How can a small helical protein grip a surface crowded with carboxylates? Acidic side chains are comfortable in water, so a binder that covers them must offer something in return. That is the problem at this site on the fumarate reductase flavoprotein subunit from Shewanella, where aspartates and glutamates lie among small nonpolar residues in helices and loops.

The target sequence is MNKFILQNILLAMALTVFANGAIAADKSLGNTHKAAGVECSDCHETKPPQAVPMFKCLECHDTKELAETTKNVMPTNPHENRHFSTETDCTYCHNQHKASENYCGSCHLRFDFVVP

The starting 66-residue minibinder is SEVLREEIRYYRRTIRRLRRRLAKALIRKALGIDPAKAERQEKLLIYRIKMARKKLKELQAALAAQ

The predicted pose of the binder on its target:
């Protein structure tokens, strides 16, 4: 009887560990899009896949709407600036298949916002 | 300009393709074929058609202003 109880506890613990690991592996922006139903061919037009140009992002995302939604982000709006207005290349910051980066931070040390 | 007319053609083709995909998702949902996935596709494609129509309208207005 105690063997069966212990075995069930160990199986439950093992399942919890796998579930948590799977959740952590799904955090990339590319996996977020896939979970929403976006297919690889919705971004990549060639085989083998090539780097995806900004206009593919803009099929679904509007630069002026993005700037409006982030207008109150401190210390600056990440989607509107004097270098590029609202037209900064999305891929300078956002990465679909690895961690995104704060492109502005290489020059603007106090711009410490997190890029999804 | 020729660039604007090419972009307009691109978005017209895109909207037709997205509408065909939406019809497929609606049929799959009605038939119970992977209905959770079909519903995600339906919602996504409705949104994508909306955005593509918005872009097309903006391009058509830009062409008319030339």
């Amino acid at each position: 009887m105690n063997k069966f109880i212990l075995q069930n506890i160990l199986l439950a613990m093992a399942l919890t560990v796998f579930a948590n690991g799977a959740i952590a592996a799904d955090k990339s922006l590319g996996n977020t899009h896939k979970a929403a139903g976006v297919e690889c061919s919705d971004c990549h037009e060639t085989k083998p896949p090539q780097a995806v140009p900004m206009f593919k992002c803009l099929e679904c995302h509007d630069t002026k709407e993005l700037a409006e939604t982030t207008k109150n982000v401190m210390p600056t709006n990440p989607h509107e600036n004097r270098h590029f207005s609202t037209e900064t290349d999305c891929t300078y910051c956002h990465n679909q298949h690895k961690a995104s980066e704060n492109y502005c931070g290489s020059c603007h040390l106090r711009f410490d916002f997190v890029v999804p | 300009s020729e660039v604007l007319r090419e972009e307009i053609r691109y978005y017209r083709r895109t909207i037709r393709r997205l509408r065909r995909r939406l019809a497929k998702a609606l049929i799959r949902k009605a038939l119970g074929i992977d209905p959770a996935k079909a519903e995600r596709q339906e919602k996504l494609l409705i949104y994508r058609i909306k955005m593509a129509r918005k872009k097309l309208k903006e391009l058509q207005a830009a062409l008319a202003a030339q």

Nothing here is measured at the bench: the structures and all effects on binding are a model's predictions. Every swap is in the binder, and each mutant is built on and compared with the best design so far, called the current lead.

At the start, the binder's first helix sets Tyr10 against target Glu59 and pairs Arg21 with target Glu39 and Asp42. Its second helix runs from target Gly37 and Val38, past Cys60, to Asp62 and Glu65.

What does p.Tyr11Ile do in the first helix? The mutant ranks far worse than the start and is dropped. Binder Tyr11 only grazes target Glu59, yet with isoleucine there the model cannot place the binder with confidence. So faint a contact does not explain so large a loss.

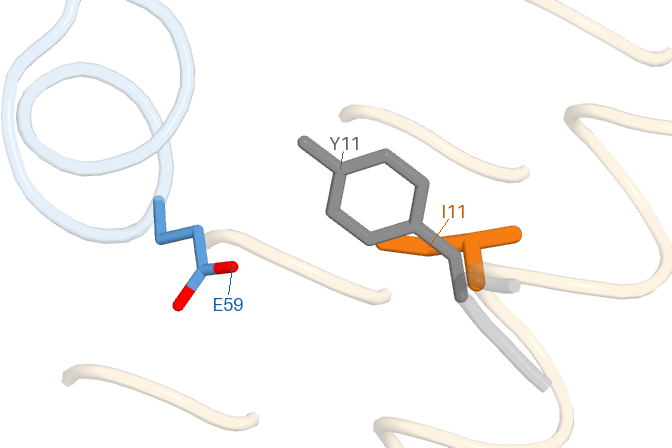
The p.Tyr11Ile swap beside target Glu59, with the old side chain in gray, the new one in orange and the target's residues in blue. Here and below, any dashes link polar atoms that lie close in one sampled model; some don't hold up in repeat predictions, and the text doesn't count them.

How does p.Thr14Gln + p.Tyr47Phe + p.Met51Gln fare? It is predicted to bind better and becomes the current lead. In the second helix, Phe47 still rests on target Cys60 but lacks the hydroxyl that bonded to its backbone, and binder Gln51 now supplies such a hydrogen bond. Gln14, in the first helix, just reaches target Glu59, while binder Lys54 loses its salt bridge to target Asp62. The relocated backbone bond may help, though no swap can be credited alone.

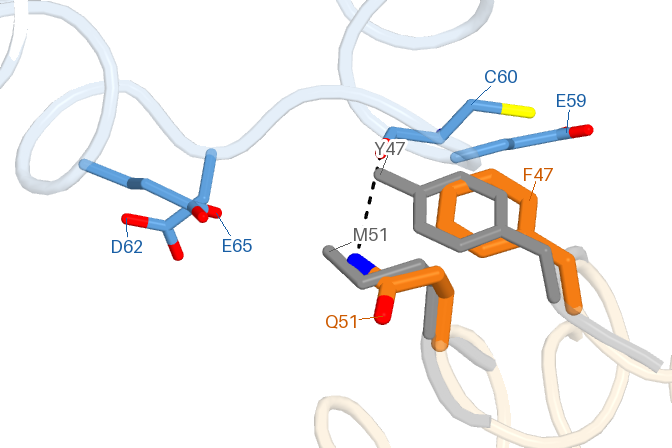
The p.Met51Gln and p.Tyr47Phe swaps, with target Glu59, Cys60, Asp62 and Glu65.

What follows from p.Leu44Ile + p.Arg48Met + p.Glu58Lys, all in the second helix? The set is predicted to be beneficial and is carried forward. Binder Lys58 turns a likely repulsion from target Asp62 into a salt bridge, and Ile44 covers target Ala36 as well as Gly37 and Val38. Binder Met48 lies against target Val38 and Asp42, giving up arginine's salt bridges to Asp42 and Glu59. The gains apparently outweigh any cost of those lost pairs.

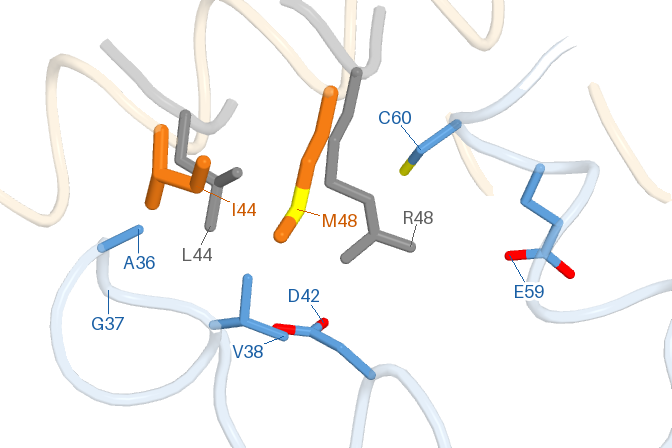
The p.Arg48Met and p.Leu44Ile swaps among target Ala36, Gly37, Val38, Asp42, Glu59 and Cys60.

Where does p.Tyr10Gly + p.Arg21Tyr + p.Met48Lys rank? Far worse, so the current lead stands. No reliable complex emerges, leaving only the old contacts as clues. Binder Tyr10 hydrogen-bonds to target Glu45, Lys56 and Glu59, which glycine has no side chain to reach. Tyrosine cannot reproduce the ion pairs of binder Arg21 with target Glu39 and Asp42, and Lys48 puts a charge where methionine meets target Val38.

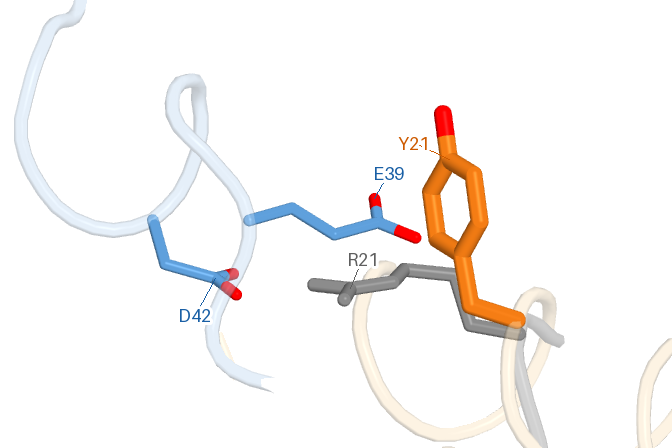
The p.Arg21Tyr swap laid onto the earlier design's pose, near target Glu39 and Asp42.

Does p.Arg21Ile + p.Gln51Lys + p.Lys54Asn help or hurt? By the model, this mutant is much less likely to bind, and it is set aside without a dependable bound structure. It removes the charges that pair binder position 21 with target Glu39 and Asp42, and position 54 with target Glu65. The amide bonded to target Cys60 goes too, and any of these losses could matter.

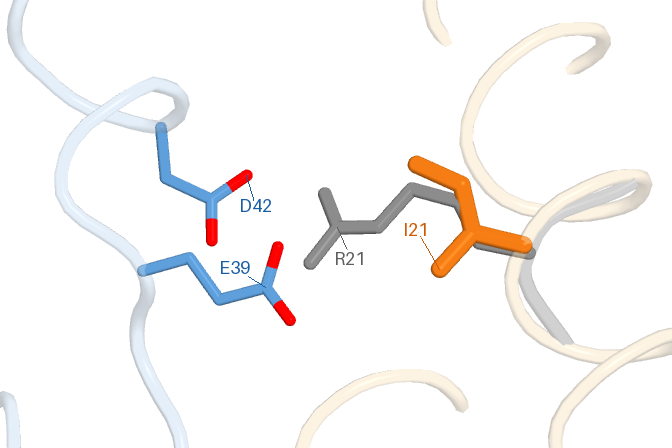
The p.Arg21Ile swap overlaid on the earlier pose, with target Glu39 and Asp42.

What is the effect of p.Gln41Arg alone? This second-helix swap is predicted to be beneficial and joins the current lead. Arginine keeps glutamine's hydrogen bond to the backbone of target Gly37, lies along Glu39, and forms salt bridges with Glu39 and Asp42. Its long reach and broad, charged tip seem well suited to these neighboring acids. Elsewhere, binder Arg21 releases target Glu39, while binder Arg17 gains a salt bridge to target Glu45.

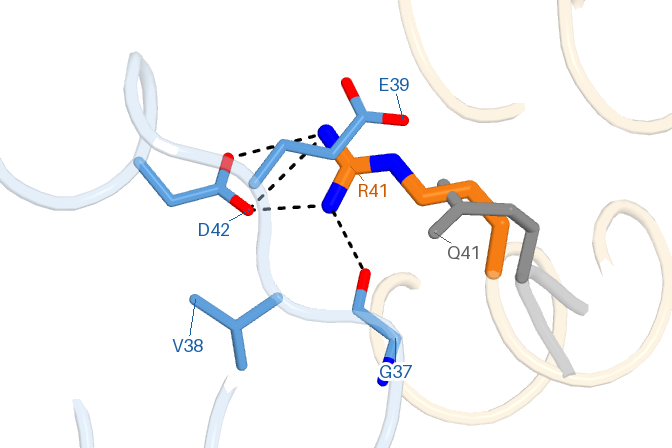
The p.Gln41Arg swap with target Gly37, Val38, Glu39 and Asp42.

How does p.Arg41Val + p.Lys55Asn + p.Lys58Ala compare? It is predicted to bind far worse and is not kept. Three positive charges leave the binder: Arg41, which pairs with target Glu39 and Asp42, and Lys55 and Lys58, which both pair with target Asp62. The model finds no convincing placement, plausibly because the second helix loses its attraction to two acidic patches at once.

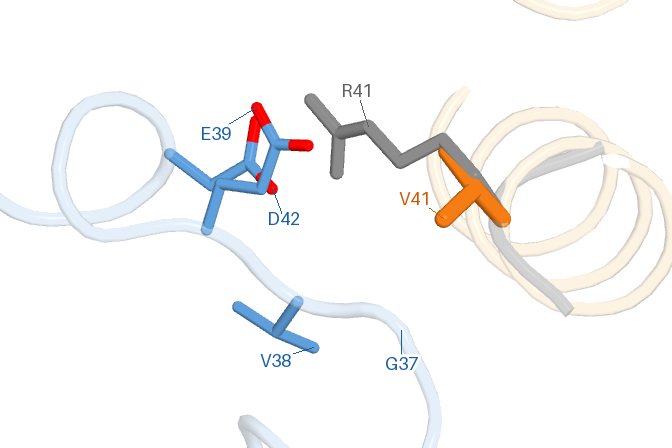
The p.Arg41Val swap on the earlier pose, beside target Gly37, Val38, Glu39 and Asp42.

What happens with p.Gln14Phe + p.Gln51Met + p.Lys58Val? The mutant ranks worse, leaving the current lead in place. Binder Phe14 and Met51 touch target Glu59 and Cys60, respectively, but lose the hydrogen bonds the glutamines make there. Binder Val58 gives up the salt bridge to target Asp62 and finds no lasting partner. Nonpolar contact seems a poor substitute for this set of polar interactions.

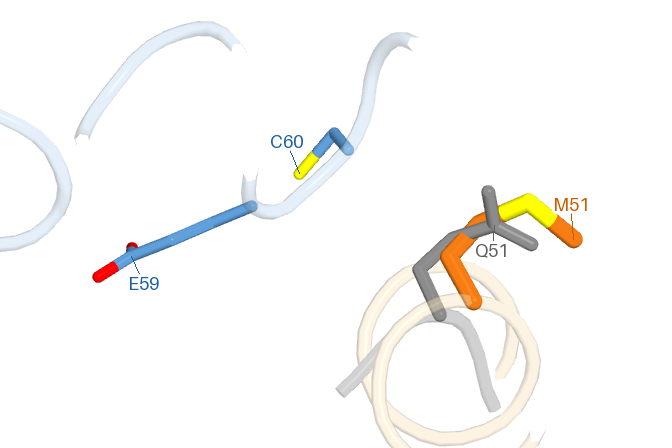
The p.Gln51Met swap next to target Glu59 and Cys60.

What does the model make of p.Tyr10Leu + p.Met48Leu + p.Ala52Asn? The combination is predicted to be strongly deleterious and is discarded, with its binding position unresolved. Binder Tyr10 leans on target Phe55 and Glu59 and hydrogen-bonds to Glu45 and Glu59, a double role leucine cannot fill. That is a plausible cause, but binder Met48, against target Val38 and Asp42, and binder Ala52, skimming target Glu59, change as well.

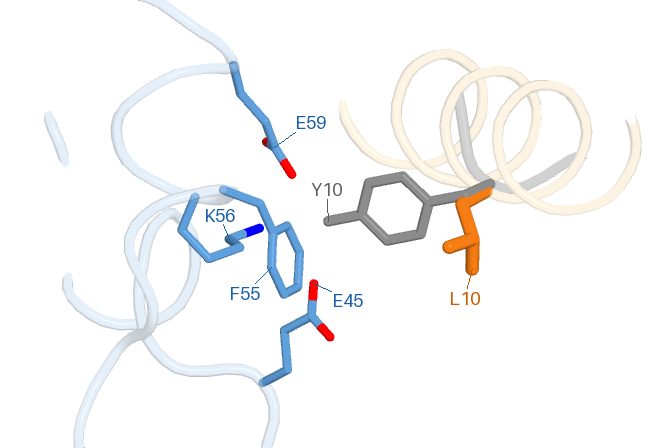
The p.Tyr10Leu swap superimposed on the earlier pose, with target Glu45, Phe55, Lys56 and Glu59.

Which way does p.Tyr11Met + p.Arg21Lys + p.Arg40Gln move the design? The model finds it more likely to bind, and it becomes the current lead. Where binder Arg40 only brushes the surface, Gln40 hydrogen-bonds to the backbone of target Ala35 and settles against Ala36 and Gly37. A neutral amide may suit this uncharged stretch. Binder Lys21 retains the links to target Asp42 and the Ser41 backbone, adding a bond to that serine's side chain. Binder Met11 preserves the contact with target Glu59, so that position need not be aromatic.

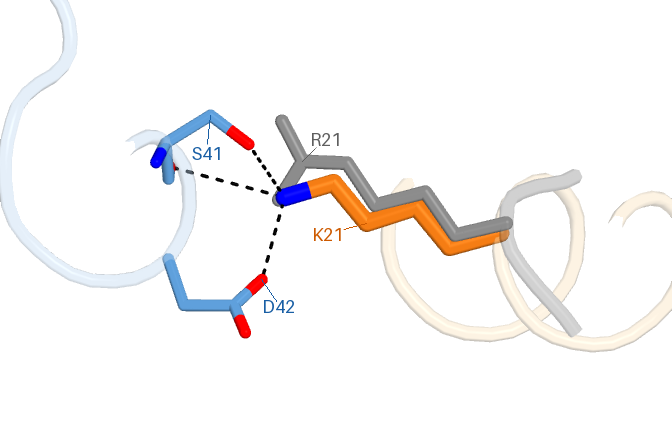
The p.Arg21Lys swap with target Ser41 and Asp42.

What comes of p.Arg17Glu + p.Lys21Val + p.Lys54Arg? Predicted binding is far worse, and none of the swaps is kept. With no trustworthy complex, the reasons must be inferred. Binder Glu17 would face target Glu45 with a like charge in place of a salt bridge, and Val21 cannot bond to target Ser41 and Asp42 as lysine does. Binder Arg54 at least conserves the charge that pairs with target Glu65.

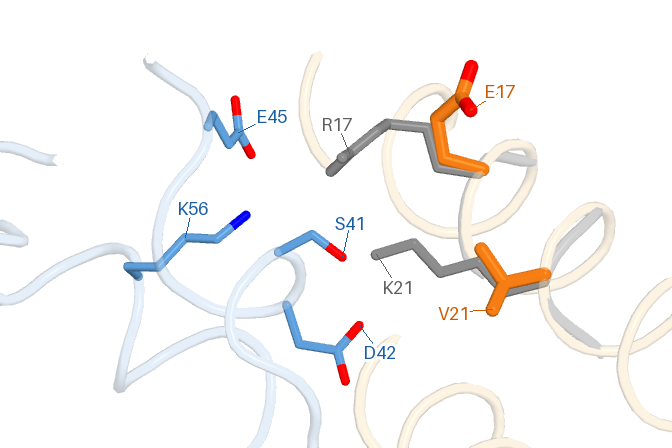
The p.Arg17Glu and p.Lys21Val swaps on the earlier pose, with target Ser41, Asp42, Glu45 and Lys56.

How does p.Lys21Arg + p.Arg41Lys + p.Gln51Ser rank? It ranks far worse and is dropped, although the net charge is unchanged. Binder Lys41 holds target Gly37 and Glu39 but misses Asp42, and the short Ser51 touches target Cys60 without bonding to its backbone. Binder Arg21 pairs with target Glu39 and Asp42 but loses the bonds to Ser41. Reach and geometry appear to matter alongside charge.

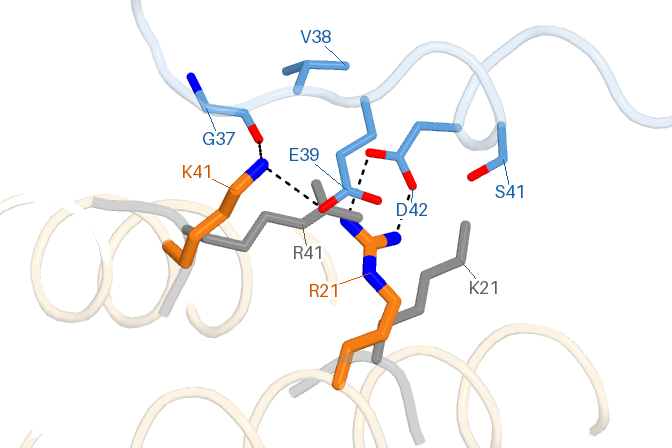
The p.Arg41Lys and p.Lys21Arg swaps among target Gly37, Val38, Glu39, Ser41 and Asp42.

What about p.Glu6Ser + p.Gln40Arg + p.Arg41Gln? These swaps are predicted to be highly deleterious together, so the current lead stays. Binder position 6 has no stable contact either way. Binder Arg40 loses the backbone bond to target Ala35, while Gln41 keeps the one to target Gly37 but forfeits the salt bridges to Glu39 and Asp42.

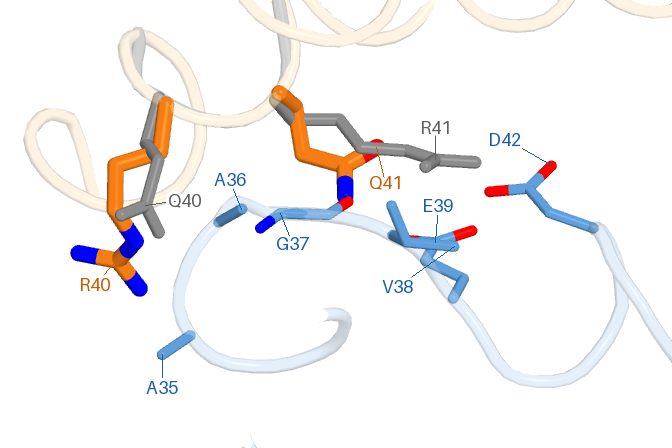
The p.Arg41Gln and p.Gln40Arg swaps along target Ala35 through Glu39, with Asp42.

And what does p.Arg41Gln do by itself? This mutant is also predicted to bind far worse and is rejected. The backbone bond to target Gly37 survives, but both salt bridges disappear, as does the pairing of binder Arg17 with target Glu45. This swap alone could therefore account for the previous result, and arginine's value probably lies in engaging the acids.

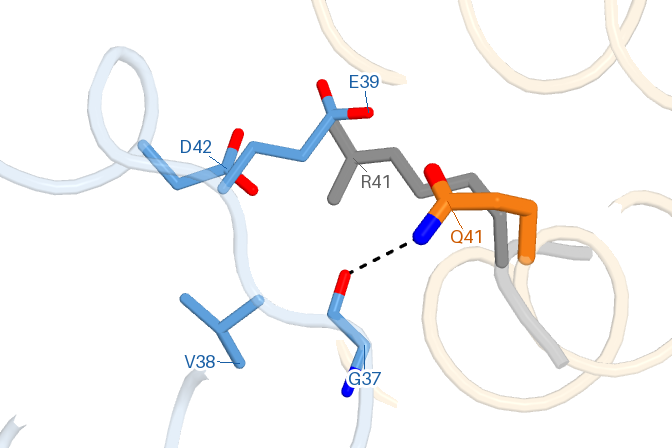
The p.Arg41Gln swap beside target Gly37, Val38, Glu39 and Asp42.

How does the design respond to p.Gln14Leu + p.Ile44Arg + p.Gln51Met? It becomes much less likely to bind, by the model, and the swaps are left behind. Binder Arg44 gains a hydrogen bond to the backbone of target Ala36. However, binder Leu14 loses glutamine's bond to target Lys56, and Met51 scarcely reaches target Cys60, leaving that backbone bond unmade. The new contact apparently fails to compensate.

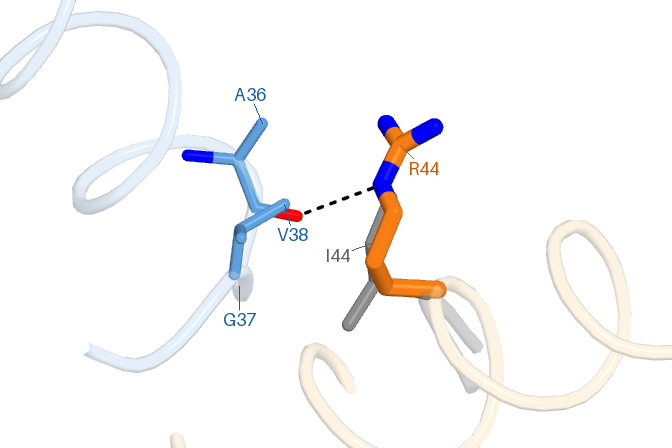
The p.Ile44Arg swap with target Ala36, Gly37 and Val38.

What results from p.Arg41His + p.Ala52Val + p.Lys58Arg? The mutant ranks far worse and is not adopted. Binder His41 hydrogen-bonds to target Glu39 and Asp42, but this shorter, mostly neutral side chain loses the salt bridges and the bond to target Gly37. Binder Val52 rests against target Glu59, and Arg58 keeps lysine's pairings with target Asp62 and Glu65. Position 41 is the likeliest cause, though it is not isolated here.

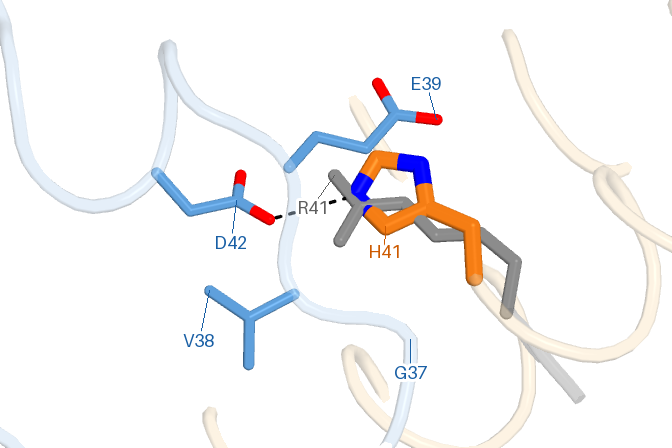
The p.Arg41His swap near target Gly37, Val38, Glu39 and Asp42.

The best design overall is the lead established by p.Tyr11Met + p.Arg21Lys + p.Arg40Gln, which also inherits Gln14, Arg41, Ile44, Phe47, Met48, Gln51 and Lys58. It ranks far better than the start, and its interface is modelled with confidence.

Its sequence is SEVLREEIRYMRRQIRRLRRKLAKALIRKALGIDPAKAEQREKILIFMIKQARKKLKKLQAALAAQ

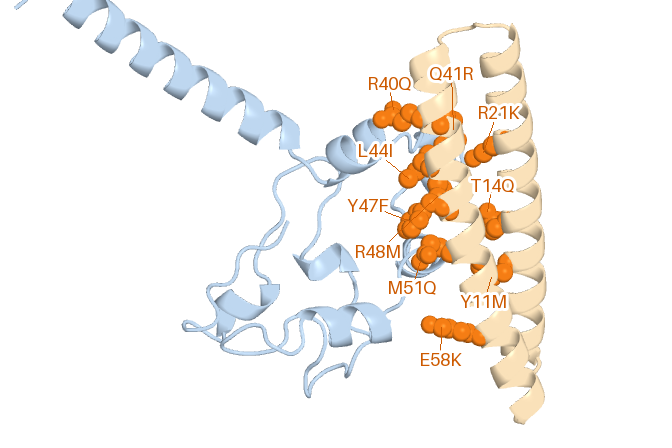
The whole final complex, with the target in pale blue, the binder in pale orange and the side chains that differ from the start as orange spheres.

For this target, the predictions favor positive charges placed within reach of particular acids. The clearest case, tested alone in both directions, is binder Arg41, which spans target Glu39 and Asp42 while bonding to the Gly37 backbone. Evidence from combined swaps also supports basic side chains at binder position 17 for target Glu45, at 21 for target Asp42, and at 54 and 58 for the target's Asp62 and Glu65 patch.

Between these charges, the model prefers neutral hydrogen-bonding groups and modest nonpolar contacts. Binder Gln40 and Gln51 bond to the target backbone at Ala35 and Cys60, Gln14 bonds to target Lys56, and Tyr10 offers a ring to target Phe55 and a hydrogen bond to Glu59. Binder Ile44 covers target Ala36 and Gly37, while flexible methionines at binder positions 11 and 48 lie against target Glu59 and against Asp42 and Cys60, respectively.

The predictions argue against replacing binder Arg41 or putting isoleucine at position 11. Less directly, they disfavor facing the target's acids with more acids, stripping away the basic side chains that pair with them in the final design, and trading Tyr10 or the interface glutamines for residues that cannot make the same hydrogen bonds.